# A nanobody against a cyanobacterial TPR repeat-containing protein

A tryptophan, offering a broad aromatic face, stands out on the largely helical site of this TPR repeat-containing protein from Cyanobacteriota. The binder is a 125-residue nanobody.

Target: MDSLFIDSLLEDLKNPEQTVRDQATRKIWHIWFQQKGVHGLSMIERSQKLMDSGEIAEAEALLTELINDQPDFAEAWNRRAFLYYTTGEYSKSLRDCRMVIQINPVHFGALHGLGLCYVAMGEYVEAIRAFHRALEIQPYSQVNQKLILECTFRLN

Starting nanobody: DVQLVESGGGLVQPGGSLRLSCAASGRFSSGKTMGWFRQAPGKEREFVVAISGLGVTEDAVSLEGRFTISRDNAKNTVYLQINSLRPEDTAVYYCASGYPWPNGGLPLREQYDYWGQGTLVTVSS

Computed backbone of the complex, before any changes:
């Protein structure tokens, strides 16, 4: 995908018009979820269905195999971070979030997820840093703003 | 599979209050984001309020804080408290379930993968 096109979408996330921000978010999601084409998209969708049906071991195996085959597929790492977060394996979730961010430094979903992992582990200073990085990309995010306030309150 | 069933809709007077419930069944994780949307006749479905797995809420600013979401994880139920009802609040109200983290879009419908069938709220004019 053309980096100038991605940069223009990222700039639109800072636009004061909510409609412009929302459309940019949807286009960015389309790019990220289809990084490995229709097959990659169907695999991450399958993993989510397995998680939702309680087939946790199968979802983990599917995502781990996808990661081994395509280690630069950022969304595969992000979905395995979802899985580890929902099972309470926060250290594993955090490591997978870091891999997403290493592959795609502007992945605002994984930056938020990184912050959630730090909150779950009681690391509120690190959580604030992660949420703030997400806010640099999406400054209008109410949830990241409120999580920073909540973590700041917890420090006192 | 997650199933969401809304209840509590009905006819109310302007200025009144109403509490909607959304019961979740199946494999429901307390870590998932939950939201309320509404759709008035002839209009697009619009965001009302959402609550993250950590209990942090986001609401539509245009609704002036009249809508409050809460969750009871022991009952797998999410509530919407609607106060100071106005005729323009007449709509079908939908409960929705989304990802553990919002991927940048708590107000966006695409963040939510499971939806209830809706419950009608009618505010008399």

Every structure and binding verdict here comes from computation, not experiment. Numbering is sequential along each chain and follows no antibody scheme. Each candidate modifies the baseline, the best design so far, and is compared with it.

## 1. Trp101Leu

The binder's CDR3 Trp101 nestles among target Ala81, Phe82, Tyr85, Cys97, Gly109, His112, Gly113 and Leu116, hydrogen-bonding to the Gly109 backbone. Given leucine here, the binder is predicted to bind far worse. No reliable pose emerges. Leucine is probably too small for this pocket and cannot donate a side-chain hydrogen bond. The baseline stays.

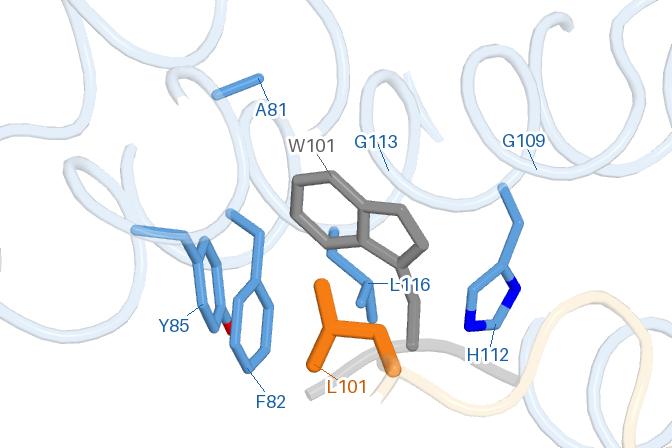
Trp101Leu near target Phe82, Tyr85 and His112, with the old side chain gray, the new one orange and target residues blue. Each close-up shows one of several predicted models, with close polar atoms joined by dashes; the text goes by what most predictions agree on, which may be fewer bonds.

## 2. Gly104Pro and Leu108Asp

In CDR3, Gly104 makes a backbone hydrogen bond to target Gln138, while Leu108 rests against target Asp22, Thr25 and Trp29. For this variant, predicted affinity falls sharply. Pro104 has no lasting contact, and Asp108 forms a salt bridge with target Arg26 as the binder's Glu110 loses its own. Either a stiffened loop or lost nonpolar packing could be responsible. Both replacements are dropped.

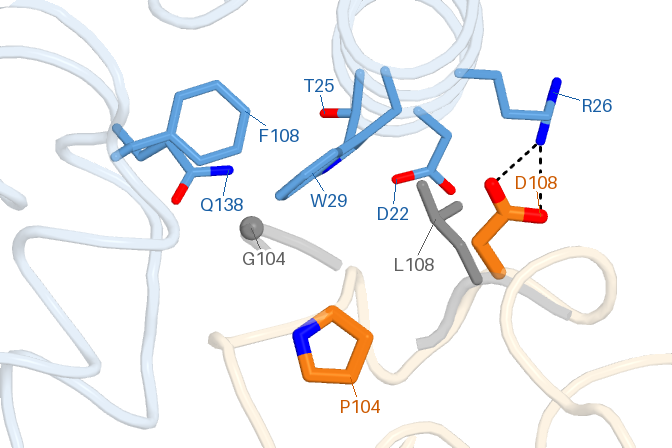
Gly104Pro and Leu108Asp with target Asp22, Arg26, Trp29 and Gln138.

## 3. Gln111Phe

CDR3's Gln111 only grazes target Trp29. With phenylalanine, the candidate is modelled as about as tight a binder as the baseline. The new ring lies against that tryptophan, but the binder's Leu108 loses touch with it, so one contact may simply substitute for another. Glutamine stays.

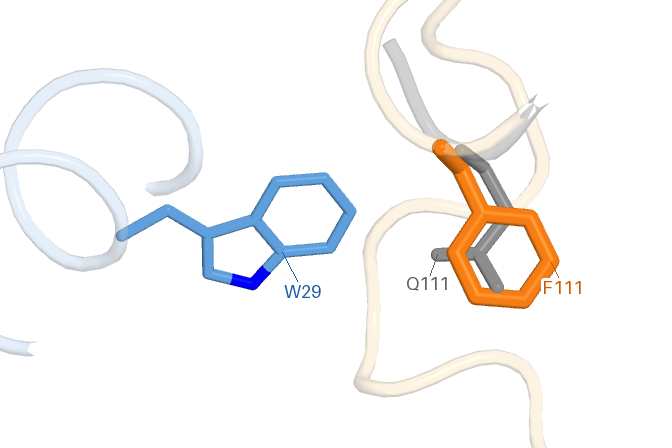
Gln111Phe beside target Trp29.

## 4. Leu54Tyr and Gly104Thr

CDR2's Leu54 leans on target Leu116 and Val119, and CDR3's Gly104 bonds to target Gln138. Together, these replacements greatly decrease computed affinity. Tyr54 lies instead along target Thr86, Thr87 and Gly88, hydrogen-bonding to the Thr87 backbone. Thr104 loses the Gln138 bond and merely brushes target Trp29. Leaving the hydrophobic patch or crowding the glycine's turn could each be costly. Neither is kept.

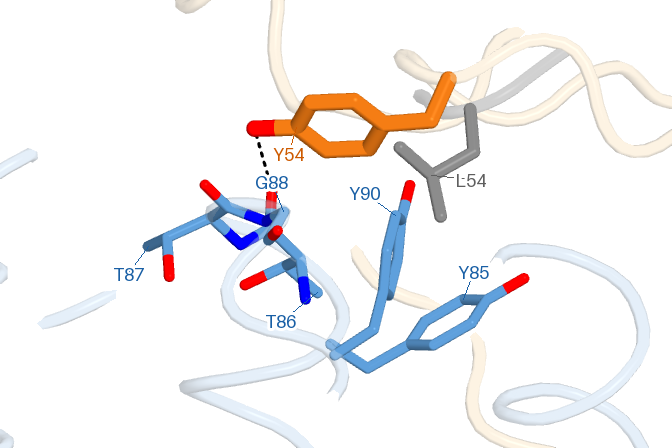
Leu54Tyr near target Thr86, Thr87 and Gly88, with the old binder overlaid on the new pose.

## 5. Glu58Asn and Leu108Ile

CDR2's Glu58 sits against target Gln142, and CDR3's Leu108 covers target Asp22, Thr25 and Trp29. The calculations indicate that this pair strongly disfavors complex formation. Without a dependable pose, contacts cannot explain why. Asparagine is shorter than glutamate and isoleucine branches earlier than leucine, so either might fit poorly. The baseline stands.

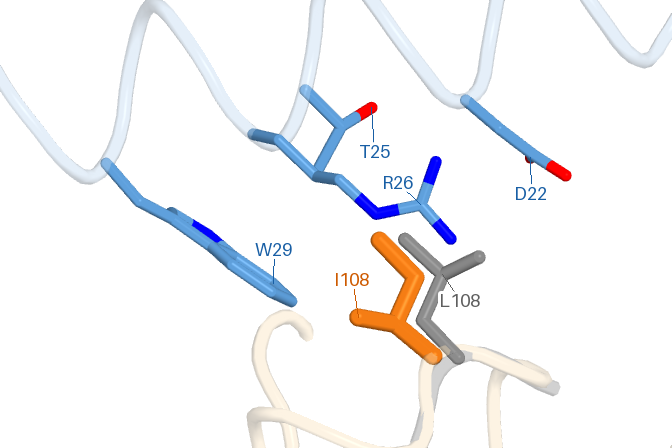
Leu108Ile near target Asp22, Thr25, Arg26 and Trp29, with the variant overlaid on the earlier pose.

## 6. Asn103Asp and Gly105Asn

In CDR3, the Asn103 backbone hydrogen-bonds to target Trp29, which Gly105 scarcely reaches. With both replacements, the binder is expected to bind worse. Asp103 now meets target Phe108 and His112, and Asn105 bonds to target Thr25. The backbone bonds from binder positions 103 and 104 disappear, suggesting that the loop settles less favorably. Both are discarded.

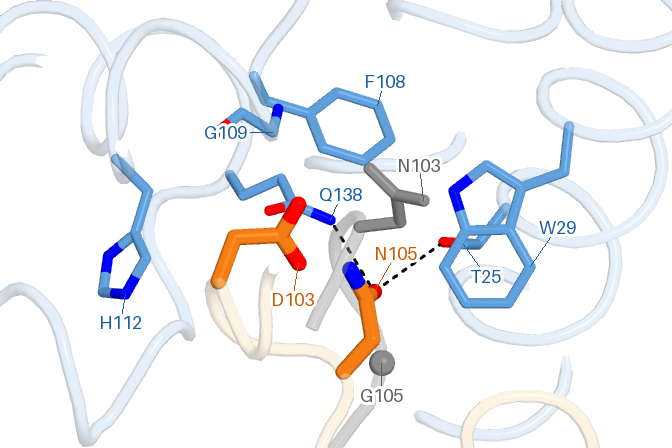
Asn103Asp and Gly105Asn among target Thr25, Trp29, Phe108 and His112, with the old binder overlaid on the new pose.

## 7. Ser29His and Tyr99Ala

CDR1's Ser29 skims target Thr86, while CDR3's Tyr99 presses against target Gln48 and Phe82. For this variant, predicted affinity rises. His29 finds no stable partner, and Ala99 retains the Phe82 contact. Elsewhere, binder Asn103 gains a hydrogen bond to target Asn78, and binder Thr57 another to target Lys146. Removing the bulky ring may let CDR3 seat better, though neither replacement is tested alone. This becomes the baseline.

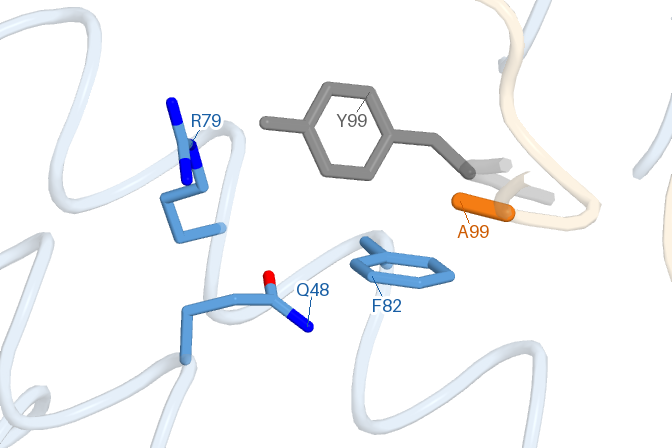
Tyr99Ala with target Gln48, Arg79 and Phe82.

## 8. Leu108Asp

In this baseline, binder Leu108 spans target Asp22, Thr25, Arg26 and Trp29. With aspartate as the only change, the candidate is predicted to be a much looser binder. Asp108 forms a salt bridge with Arg26 but leaves Thr25 and Trp29 and remains beside the acidic Asp22. The ion pair apparently cannot repay the lost nonpolar cover. Leucine stays.

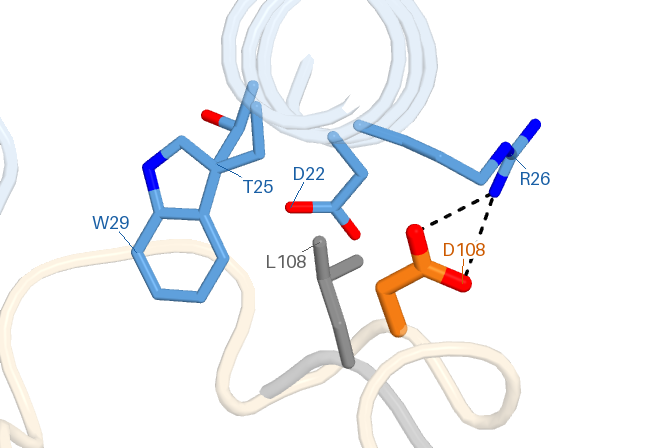
Leu108Asp among target Asp22, Thr25, Arg26 and Trp29.

## 9. Ser30Arg and Ser52Ile

Neither CDR1's Ser30 nor CDR2's Ser52 holds a consistent contact with the target. Replacing both increases modelled affinity. Ile52 reaches target Leu147, and binder Leu54 again covers target Leu116 and Val119, while Arg30 stays unengaged. Fuller hydrophobic packing is a plausible cause, but the two effects cannot be separated. Both carry forward.

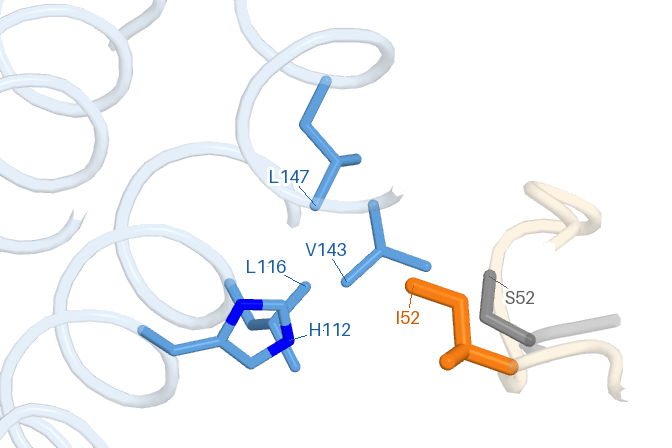
Ser52Ile near target His112, Leu116, Val143 and Leu147.

## 10. Thr57Glu and Glu110Met

CDR2's Thr57 bonds through its backbone to target Lys146. CDR3's Glu110 forms a salt bridge with target Arg26 and lies against target Trp29. The calculations indicate that these replacements strongly disfavor binding. Glu57 keeps the backbone bond, but the pose shifts and Met110 lies along target Asp22, Thr25 and Arg26. Losing the salt bridge may matter, although Glu57 could contribute. Neither is kept.

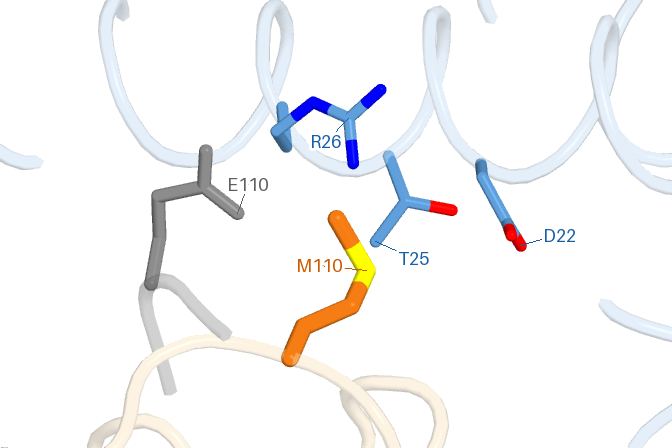
Glu110Met near target Asp22, Thr25 and Arg26, with the old binder overlaid on the new pose.

## 11. Pro100Asn

CDR3's Pro100 touches target Phe82, Tyr85 and Thr86. If given asparagine here, the binder is predicted to bind better. Asn100 keeps only Phe82, while binder Arg30 now lies against Tyr85 and Thr86 and hydrogen-bonds to target Tyr90. Removing proline's backbone constraint may allow this rearrangement, even though binder Trp101 loses its bond to target Gly109. The candidate becomes the baseline.

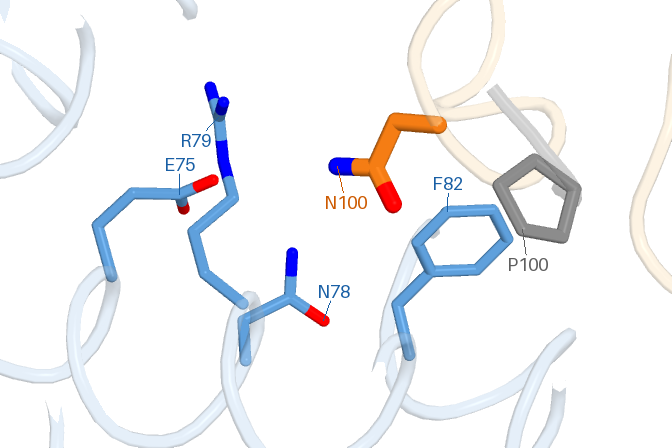
Pro100Asn near target Asn78, Arg79 and Phe82, with the old binder overlaid on the new pose.

## 12. Trp101Phe and Leu108Asp

Binder Trp101 now hydrogen-bonds to target Asn78 from its pocket, and binder Leu108 still spans target Asp22, Thr25, Arg26 and Trp29. For this variant, computed affinity drops steeply. Phe101 keeps the pocket contacts without the hydrogen bond, while Asp108 touches only Arg26. Because Leu108Asp alone is heavily penalized in candidate 8, phenylalanine's own effect remains uncertain. The baseline holds.

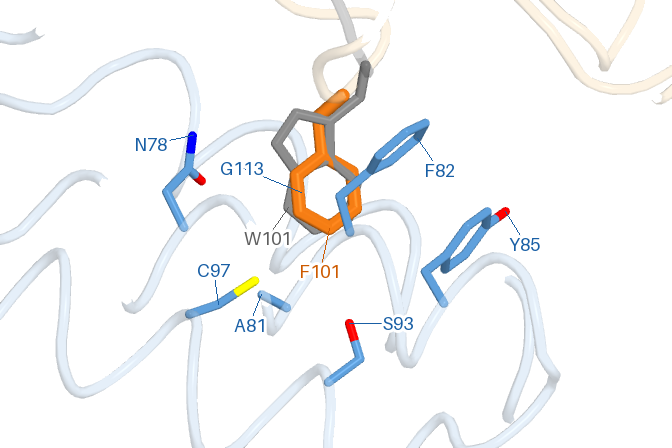
Trp101Phe among target Asn78, Ala81, Phe82, Tyr85 and Cys97.

## 13. Arg30Ile and Leu108Asp

CDR1's Arg30 runs along target Tyr85, Thr86 and Tyr90, bonding to the last, and CDR3's Leu108 occupies its patch beside target Trp29. This candidate is modelled as a far looser binder. Ile30 retains only Thr86. Asp108 pairs with target Arg26 but sits close to the like charge of target Asp22. The aspartate could account for the loss, leaving isoleucine's share unknown. Both are dropped.

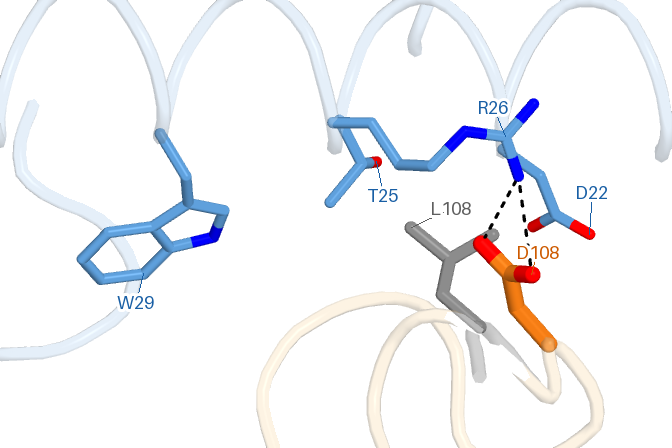
Leu108Asp beside target Asp22, Thr25, Arg26 and Trp29.

## 14. His29Ser and Asn100Phe

CDR1's His29 rests on target Thr86, and CDR3's Asn100 on target Phe82. These replacements leave predicted affinity essentially unchanged. Ser29 loses the contact, while Phe100 spreads across target Asn78, Arg79 and Phe82. The effects may cancel, or both positions may be tolerant. The baseline is retained.

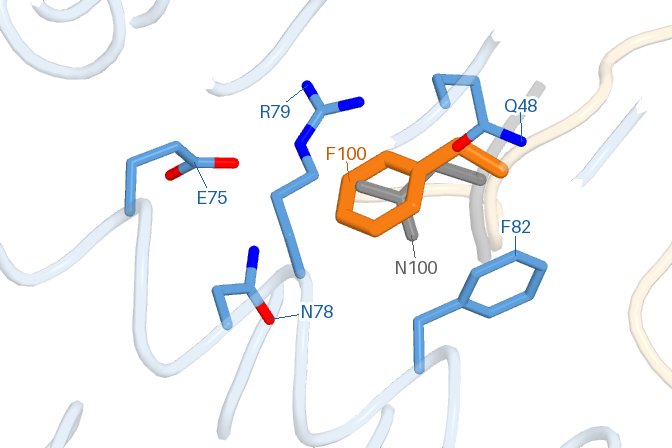
Asn100Phe with target Asn78, Arg79 and Phe82.

## 15. Asp59Leu and Pro102Glu

CDR2's Asp59 makes a backbone hydrogen bond to target Gln142, and CDR3's Pro102 sits against target His112. The calculations indicate that this pair strongly disfavors the complex. Leu59 exchanges its bond for packing against target Lys146 and Leu147, while Glu102 meets His112 and target Val143. The lost bond, or a charge beside nonpolar Val143, could explain the result. Neither is kept.

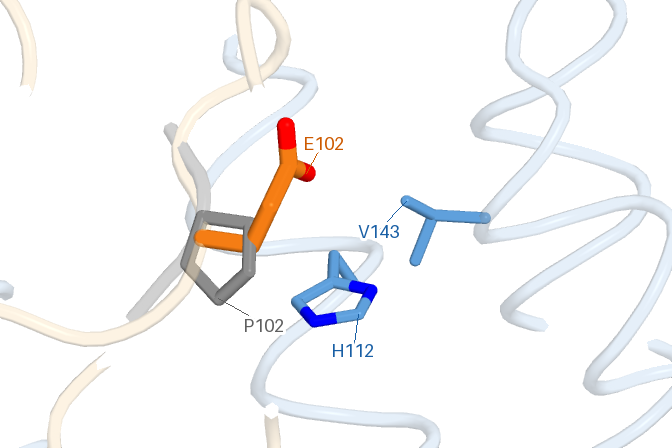
Pro102Glu beside target His112 and Val143.

## The resulting design

Candidate 11 is the best overall, carrying Ser29His, Ser30Arg, Ser52Ile, Tyr99Ala and Pro100Asn. It is predicted to bind far better than the starting nanobody, with a confidently modelled interface.

Final nanobody: DVQLVESGGGLVQPGGSLRLSCAASGRFHRGKTMGWFRQAPGKEREFVVAIIGLGVTEDAVSLEGRFTISRDNAKNTVYLQINSLRPEDTAVYYCASGANWPNGGLPLREQYDYWGQGTLVTVSS

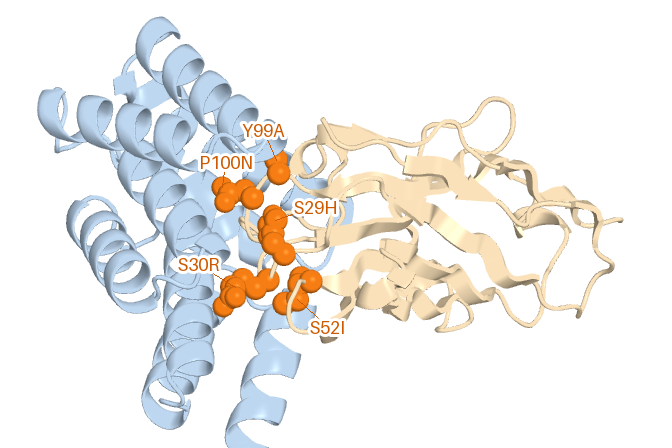
The final complex, with the target pale blue, the binder pale orange and side chains that differ from the start as orange spheres.

## What this target wants

The predictions favor two CDR3 anchors. Binder Trp101 supplies a large ring and a hydrogen-bond donor to the pocket around target Phe82 and Tyr85. Binder Leu108 supplies nonpolar cover beside target Trp29. Leucine at 101 and aspartate at 108 are each heavily penalized alone.

At binder position 100, the predictions prefer asparagine to proline and appear to tolerate phenylalanine. That preference coincides with binder Arg30 reaching target Tyr90. Evidence from paired replacements also supports a small residue at binder position 99, nonpolar side chains at 52 and 54, Pro102, glycines at 104 and 105, and an acid at 110 facing target Arg26. CDR2 completes the interface, with Val56 against target Val143 and Leu147 and backbone bonds to target Gln142 and Lys146.

The models argue against shrinking the tryptophan anchor to leucine, placing an acid beside target Asp22, or disturbing CDR3's backbone bonds to target Trp29 and Gln138. A new salt bridge or aromatic contact brings no predicted gain here when it displaces Leu108's packing.